# A helical minibinder against a DUF4219 domain-containing protein

The binder covers a mostly helical surface of the DUF4219 domain-containing protein from Podarcis lilfordi, where nonpolar side chains are bordered by charged residues and loops. All structures and outcomes here come from computational prediction, and none has been tested experimentally.

Target sequence, possibly a single domain of the protein: MVDWVPEAEKALVFPQLTDENYSLWSFRVEALLTSREVWTYVTDDPPDPVTNAWSKGDAKARVIINLAVSDQQVVYIRNKKTAKEMWDSLAAMHVRKESASALTFFKQLYQTKLQPGGDLAAHLRRLEAIRGKLIRRDMEIPDIQYVFIILCSLNEDFDGIASQISAVPPAQLTV

Starting binder sequence: MSPVQRAMVLAVAQFIYAEADRLPKSRIRKLLSGLEEFAREVGPDDPEGLAEFEEIKRKIEEKLQ

Computed backbone of the complex, before any changes:
Amino acid sequence: MVDWVPEAEKALVFPQLTDENYSLWSFRVEALLTSREVWTYVTDDPPDPVTNAWSKGDAKARVIINLAVSDQQVVYIRNKKTAKEMWDSLAAMHVRKESASALTFFKQLYQTKLQPGGDLAAHLRRLEAIRGKLIRRDMEIPDIQYVFIILCSLNEDFDGIASQISAVPPAQLTV
Amino acid sequence: MSPVQRAMVLAVAQFIYAEADRLPKSRIRKLLSGLEEFAREVGPDDPEGLAEFEEIKRKIEEKLQ
Repeated sequence: MVDWVPEAEKALVFPQLTDENYSLWSFRVEALLTSREVWTYVTDDPPDPVTNAWSKGDAKARVIINLAVSDQQVVYIRNKKTAKEMWDSLAAMHVRKESASALTFFKQLYQTKLQPGGDLAAHLRRLEAIRGKLIRRDMEIPDIQYVFIILCSLNEDFDGIASQISAVPPAQLTV
Repeated sequence: MSPVQRAMVLAVAQFIYAEADRLPKSRIRKLLSGLEEFAREVGPDDPEGLAEFEEIKRKIEEKLQ
């Protein structure tokens, strides 16, 4: 009964594609396309010449992708003629946007400062959360650089931080 | 705690120690308290790192006397 509910009545059990959820969205839509036996239309090149059977399978895949994206994402797919072209366009766009997000998180690391009288534990948790976002994007900063960023976040005077680091015995910094 | 977390906690502790003579004692106590909270949160699986932190903490507390 549930296996052939019309696409519109099956409002997705997971969120439509937005700028914020591409990775999880793509995993879930691949699973859906696989369960409907149409994932091959996304991964494989069309036959030459195309057949009616292929055209029907491709159309089913295109409907699923179309319904899975929010209205703001339709611009990336509305001029594409195959499911593979639609999928590849979304993938290309969202890889580019995720690189821009990494730049934002790098800037946040360098700009987040402990306020006078601020809560140091909360501050360190905040920096660790920003670092976690970079690690998830495979953009981990070197450990010594991260420690340096933290120390600079505690003090406006960059020269003062350099003086503090030089006073720390090398053995304490090598872990 | 991970190696980078240990390095971070110890470096911040050394920073507090260096500032302890320059800043008001109440500010140093607040910074130390916050660092200790963070260190205990991330540190249960690193007794060596916590022991190093406790030694620096003791030196800070001596300055606050």

The binder has 65 residues in three helices, so every residue numbered above 100 belongs to the target. Each variant is built on and compared with the baseline, meaning the best design up to that point.

## The second helix opposite target Leu120 and Ala121

The first variant changes Gly34 to Tyr. Predicted affinity for the target worsens sharply. Gly34 only grazes target Leu120 and Ala121, and with tyrosine the binder has no reliable placement. The helix may lie too close to the target here to admit a ring.

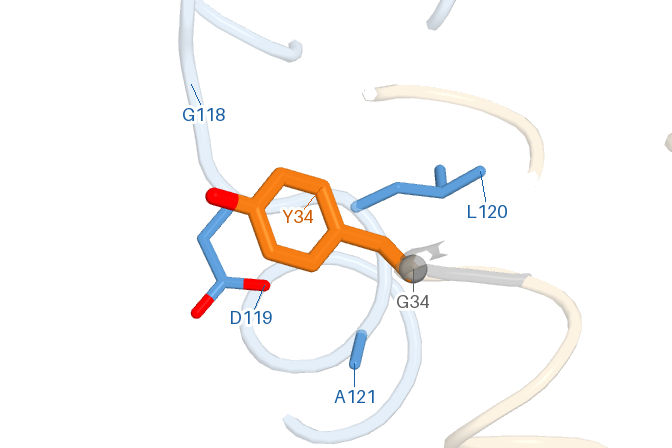
Gly34 to Tyr, overlaid on the baseline pose near target Leu120 and Ala121, with the old side chain gray, the new one orange and target residues blue. In every panel, a dashed line is a polar contact in that particular model; the discussion ignores those that don't recur across predictions.

On this prediction, Gly34 to Leu with Phe38 to Arg would make binding much weaker. Phe38 normally rests against target Ala121, Leu124, Arg125 and Glu128, but this variant finds no dependable pose. Crowding at position 34 and a positive charge beside Arg125 are both plausible causes.

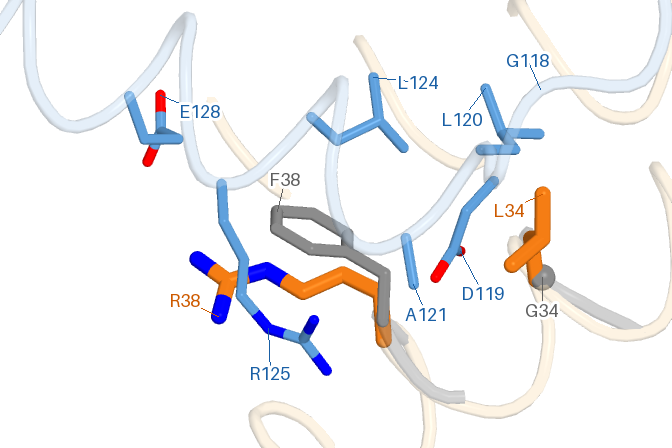
Gly34 to Leu and Phe38 to Arg, overlaid on the baseline pose near target Leu120, Ala121, Leu124 and Arg125.

## The first helix and its neighbours

In silico, the variant combining Phe15 to Met and Glu37 to Ala has lower affinity than the baseline. Phe15 packs against target Leu151 and Leu154, whereas methionine keeps Leu151 and reaches Phe158 and Ile161. Ala37 only brushes Ala121 and gives up the salt bridge to Arg125, though it also ends the proximity to like-charged Asp119. Either replacement could account for the decline.

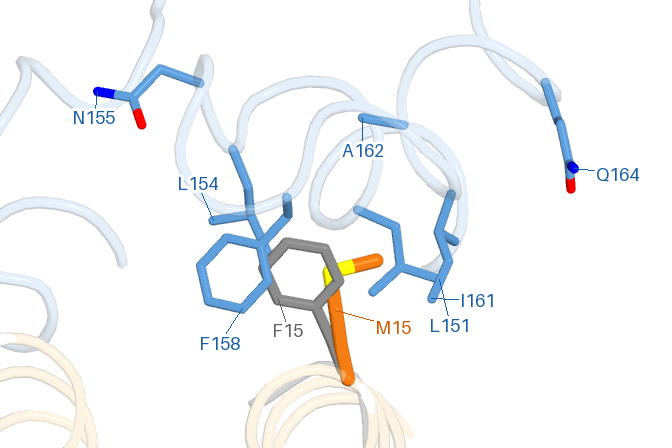
Phe15 to Met, with target Leu151, Leu154, Phe158 and Ile161.

The predicted effect of Pro3 to Leu is to weaken binding. Neither residue holds a lasting contact with the target, but binder Val12 loses its packing against target Leu154. Proline often suits the start of a helix, so the effect may be indirect.

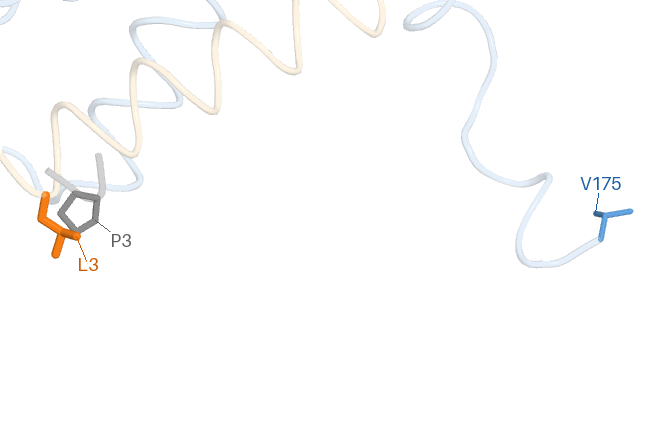
Pro3 to Leu, with target Val175.

The next variant pairs Arg6 to Met with Phe15 to Trp. Predicted affinity is roughly maintained. Position 6 stays clear of the target, and tryptophan retains target Leu154 but not Leu151. Binder Phe38 leaves Ala121, and Glu37 moves away from Asp119. A larger aromatic ring appears tolerable at position 15, and the starting design remains the baseline.

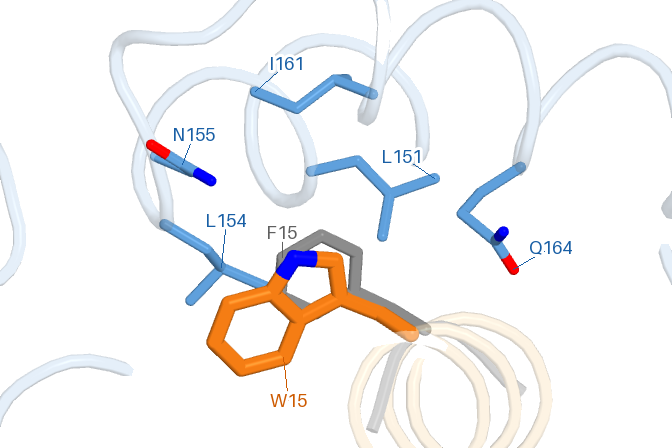
Phe15 to Trp, with target Leu151, Leu154 and Ile161.

By this calculation, Met8 to Asn would make binding far weaker. Methionine lies against target Glu128, Tyr146 and Ile150, and asparagine keeps Tyr146 and Ile150. Binder Ala11 loses Leu151, while Lys30 gains packing against Gly117. The likely cost is burying a polar amide against a largely nonpolar surface.

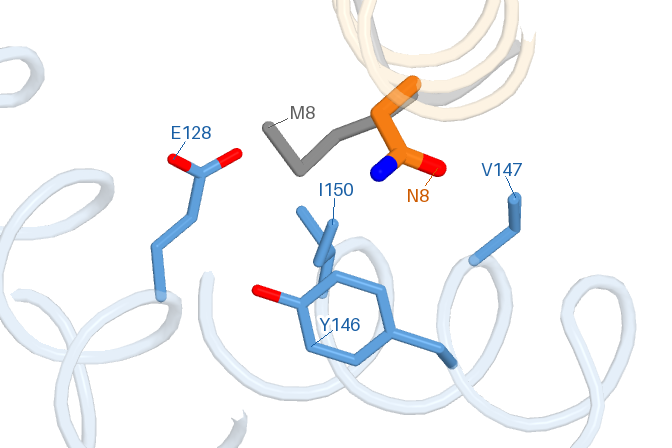
Met8 to Asn, with target Glu128, Tyr146 and Ile150.

The modelled affinity of the Glu19 to Asp variant is on par with the baseline. Glu19 has no persistent contact, whereas aspartate touches target Phe158 and Ile161, and binder Ile16 also meets Phe158. An acidic group probably gains little from these nonpolar partners, and the replacement is not kept.

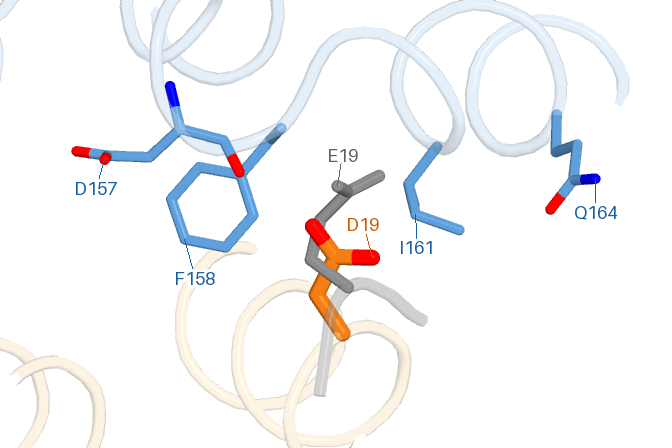
Glu19 to Asp, with target Asp157, Phe158 and Ile161.

The expected effect of Ala11 to Tyr with Ala18 to Ser is a large loss of binding strength. Ala11 packs against target Leu151, while tyrosine lies against Val147 and Leu173 instead. Ser18 adds a hydrogen bond to Gln164 where alanine had no regular partner. The ring may disturb the close fit of the helix, though the serine could also contribute.

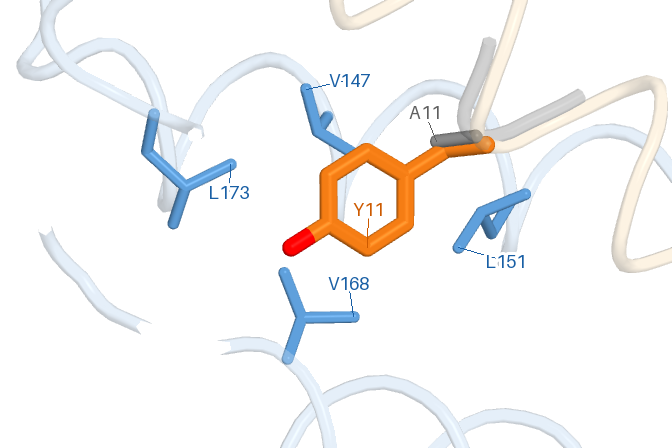
Ala11 to Tyr, with target Val147, Leu151 and Leu173.

Another variant combines Met8 to Glu and Gln14 to Phe. Predicted affinity worsens greatly. Gln14 has no stable contact in the baseline, and the variant's pose is too uncertain to assign new ones. Glutamate would put a charge against target Tyr146 and Ile150 and near acidic Glu128, a plausible penalty that is not separated from the effect of Phe14.

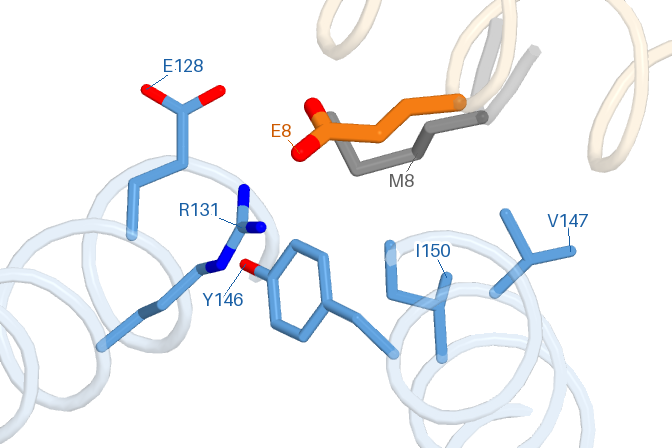
Met8 to Glu, with target Glu128, Tyr146 and Ile150.

## The second helix, from target Gly117 to Glu128

On this prediction, Lys30 to Leu with Leu35 to Ala would make binding weaker. Lys30 hydrogen-bonds to the backbone of target Gly117, against which leucine only packs. Leu35 lightly touches Leu120 and Leu124, and alanine keeps just the faint Leu120 contact. The lost hydrogen bond or the reduced nonpolar bulk could be responsible.

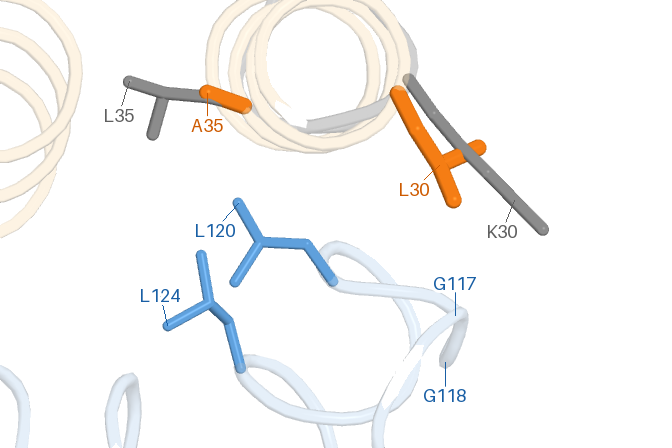
Lys30 to Leu and Leu35 to Ala, with target Gly117, Leu120 and Leu124.

In silico, the variant with Arg27 to Ala and Lys59 to Arg falls far below the baseline in affinity. Neither position, in the second and third helices respectively, engages the target consistently before or after. The contacts do not explain this result.

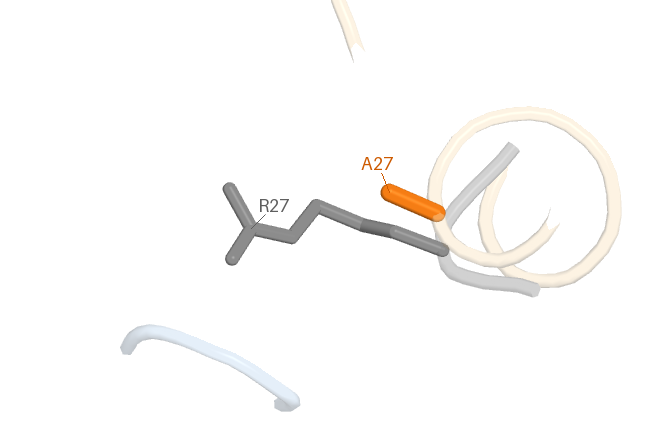
Arg27 to Ala, with no target residue near enough to draw.

Val4 to Ala with Phe38 to Met is predicted to weaken binding severely. In the baseline, Val4 packs against target Asp143 and Phe38 covers the patch around Leu124. The variant has no trustworthy pose. Both replacements remove nonpolar bulk, and either loss may loosen the fit.

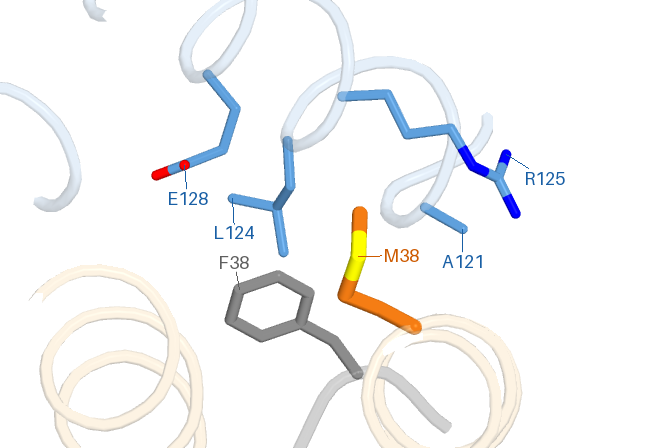
Phe38 to Met, with target Ala121, Leu124, Arg125 and Glu128.

## The start of the first helix

The next variant changes Gln5 to Ala. Predicted affinity worsens steeply. Gln5 hydrogen-bonds to target Glu128, and with alanine the binder cannot be placed with confidence. Since this is the only replacement, it suggests that the hydrogen bond helps position the helix.

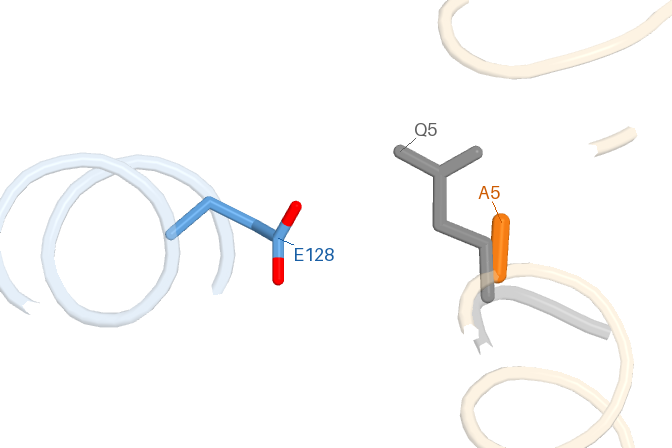
Gln5 to Ala, with target Glu128.

According to the model, Val4 to Glu with Lys30 to His would make binding much weaker. No reliable pose emerges. Glutamate would bring a like charge to target Asp143, where valine packs, and histidine may be too short for the lysine's hydrogen bond to Gly117. Their effects cannot be separated.

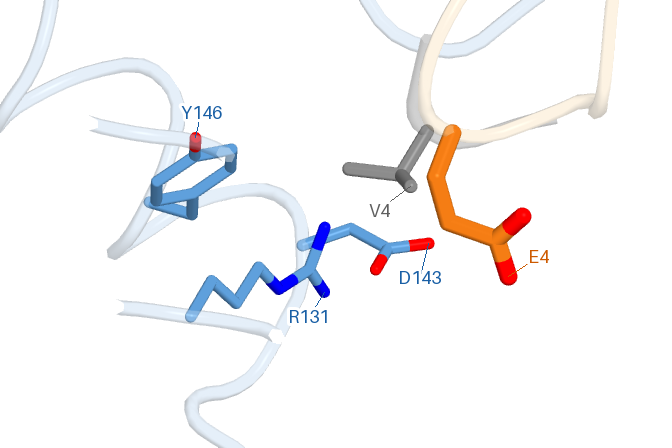
Val4 to Glu, with target Arg131, Asp143 and Tyr146.

The computed affinity of the Met8 to Val variant improves over the baseline. Valine keeps target Tyr146 and Ile150 and gives up Glu128, while binder Val4 gains packing against Arg131. Asparagine touches the same target residues with the opposite outcome, so the site appears to favor a side chain that is both compact and nonpolar. This variant becomes the baseline.

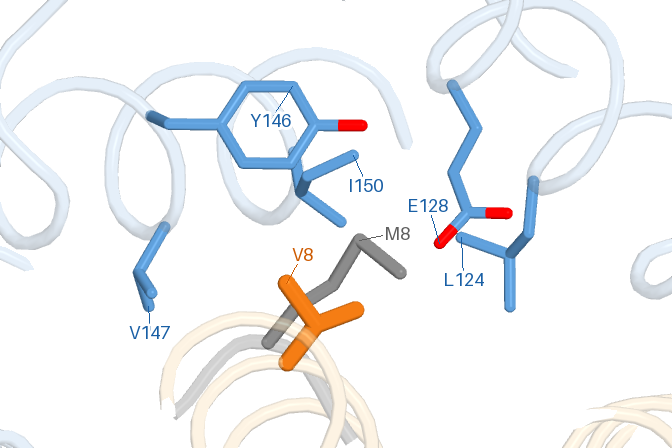
Met8 to Val, with target Glu128, Tyr146 and Ile150.

## Around target Phe158 and the adjoining loops

The predicted effect of Arg27 to Glu with Glu52 to Gln is to leave binding about as it is. Arg27 now skims target Gly117 and Asp157, and glutamate loses these weak contacts. Position 52 stays off the target, while binder Phe15 gains Asn155. Arginine appears dispensable at position 27 in this design, and the pair is not kept.

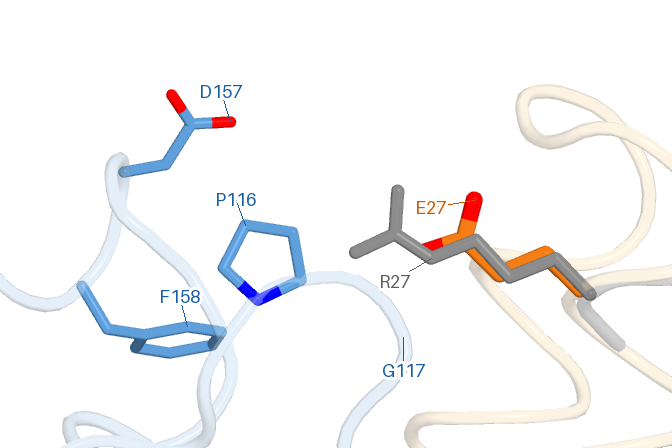
Arg27 to Glu, with target Gly117 and Asp157.

A further variant joins Phe15 to Ile with Phe38 to Met. Predicted affinity worsens drastically. In this baseline Phe15 spans target Leu151, Leu154, Phe158 and Ile161, and Phe38 still covers the Leu124 patch. Without both rings, no dependable pose remains. Every variant lacking Phe38 shares this problem, although each also carries another replacement.

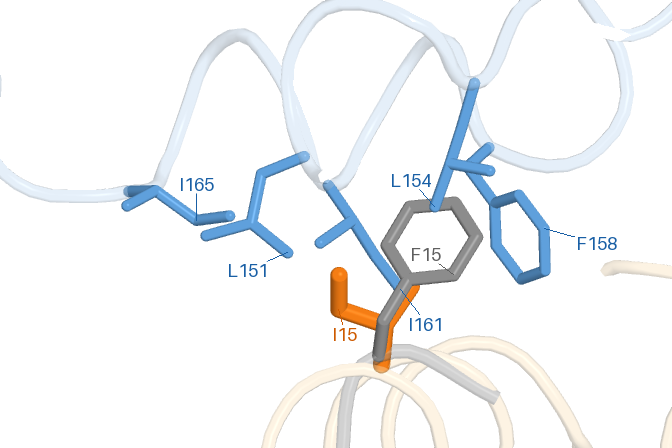
Phe15 to Ile, with target Leu151, Leu154, Phe158 and Ile161.

On this prediction, Ala7 to Arg with Glu19 to Ile would make binding stronger. Ala7 scarcely reaches target Val147, whereas arginine packs against Val147 and Pro170 and hydrogen-bonds to the backbone of Ser166 and Val168. Ile19 settles against Phe158, which glutamate only grazed along with Ile161.

Elsewhere, binder Leu10, Val12 and Gln14 gain packing against target Leu173, Leu151 and Ile165 respectively, and Val4 loses Asp143. Arginine's long reach to the loop backbone and isoleucine's nonpolar match to Phe158 may both help. Both replacements enter the baseline.

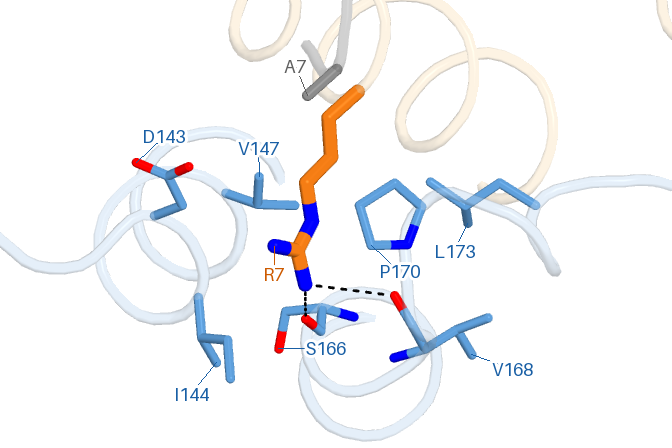
Ala7 to Arg, with target Val147, Ser166, Val168 and Pro170.

In silico, the variant with Gln14 to Met and Arg27 to Glu improves on the baseline in affinity. Gln14 now packs against target Ile165 and Leu173 and hydrogen-bonds to the backbone of Leu173 and Thr174. Methionine gives up those bonds but packs against all these residues. Glu27 loses a marginal contact with Asn155, and binder Lys30 regains its hydrogen bond to Gly117.

Arg27 to Glu made little difference in its earlier pairing, so nonpolar packing by methionine is the likelier explanation, though it is not tested alone. Both replacements are kept.

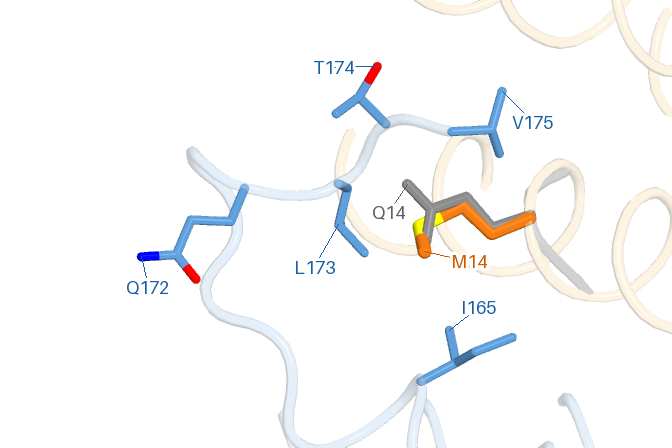
Gln14 to Met, with target Ile165, Leu173 and Thr174.

## The complete interface

The best design carries Ala7 to Arg, Met8 to Val, Gln14 to Met, Glu19 to Ile and Arg27 to Glu. It is predicted to bind far better than the starting design, and its interface is modelled with confidence.

Final binder sequence: MSPVQRRVVLAVAMFIYAIADRLPKSEIRKLLSGLEEFAREVGPDDPEGLAEFEEIKRKIEEKLQ

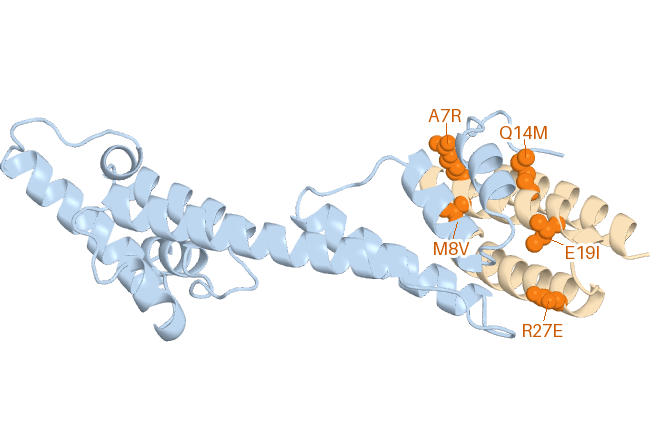
The whole final complex, with the target pale blue, the binder pale orange and side chains that differ from the start as orange spheres.

The predictions favor a first helix with a nonpolar face. It has a compact valine at position 8 against target Tyr146 and Ile150, Val12 against Leu151 and Leu154, and an aromatic ring at position 15 reaching from Leu151 to Ile165. Met14 and Ile19 extend this face to Leu173 and Phe158. On the second helix, the predictions favor keeping Phe38 over target Leu124.

The favored polar side chains have specific target partners: Gln5 with Glu128, Arg7 with the backbone of Ser166 and Val168, and Lys30 with the backbone of Gly117.

The clearest things to avoid, on these predictions, are a polar residue at position 8, a bulky one at position 34, and the loss of Gln5 or Pro3. Paired replacements also argue, less firmly, against enlarging Ala11 or replacing Val4, Lys30 or Phe38.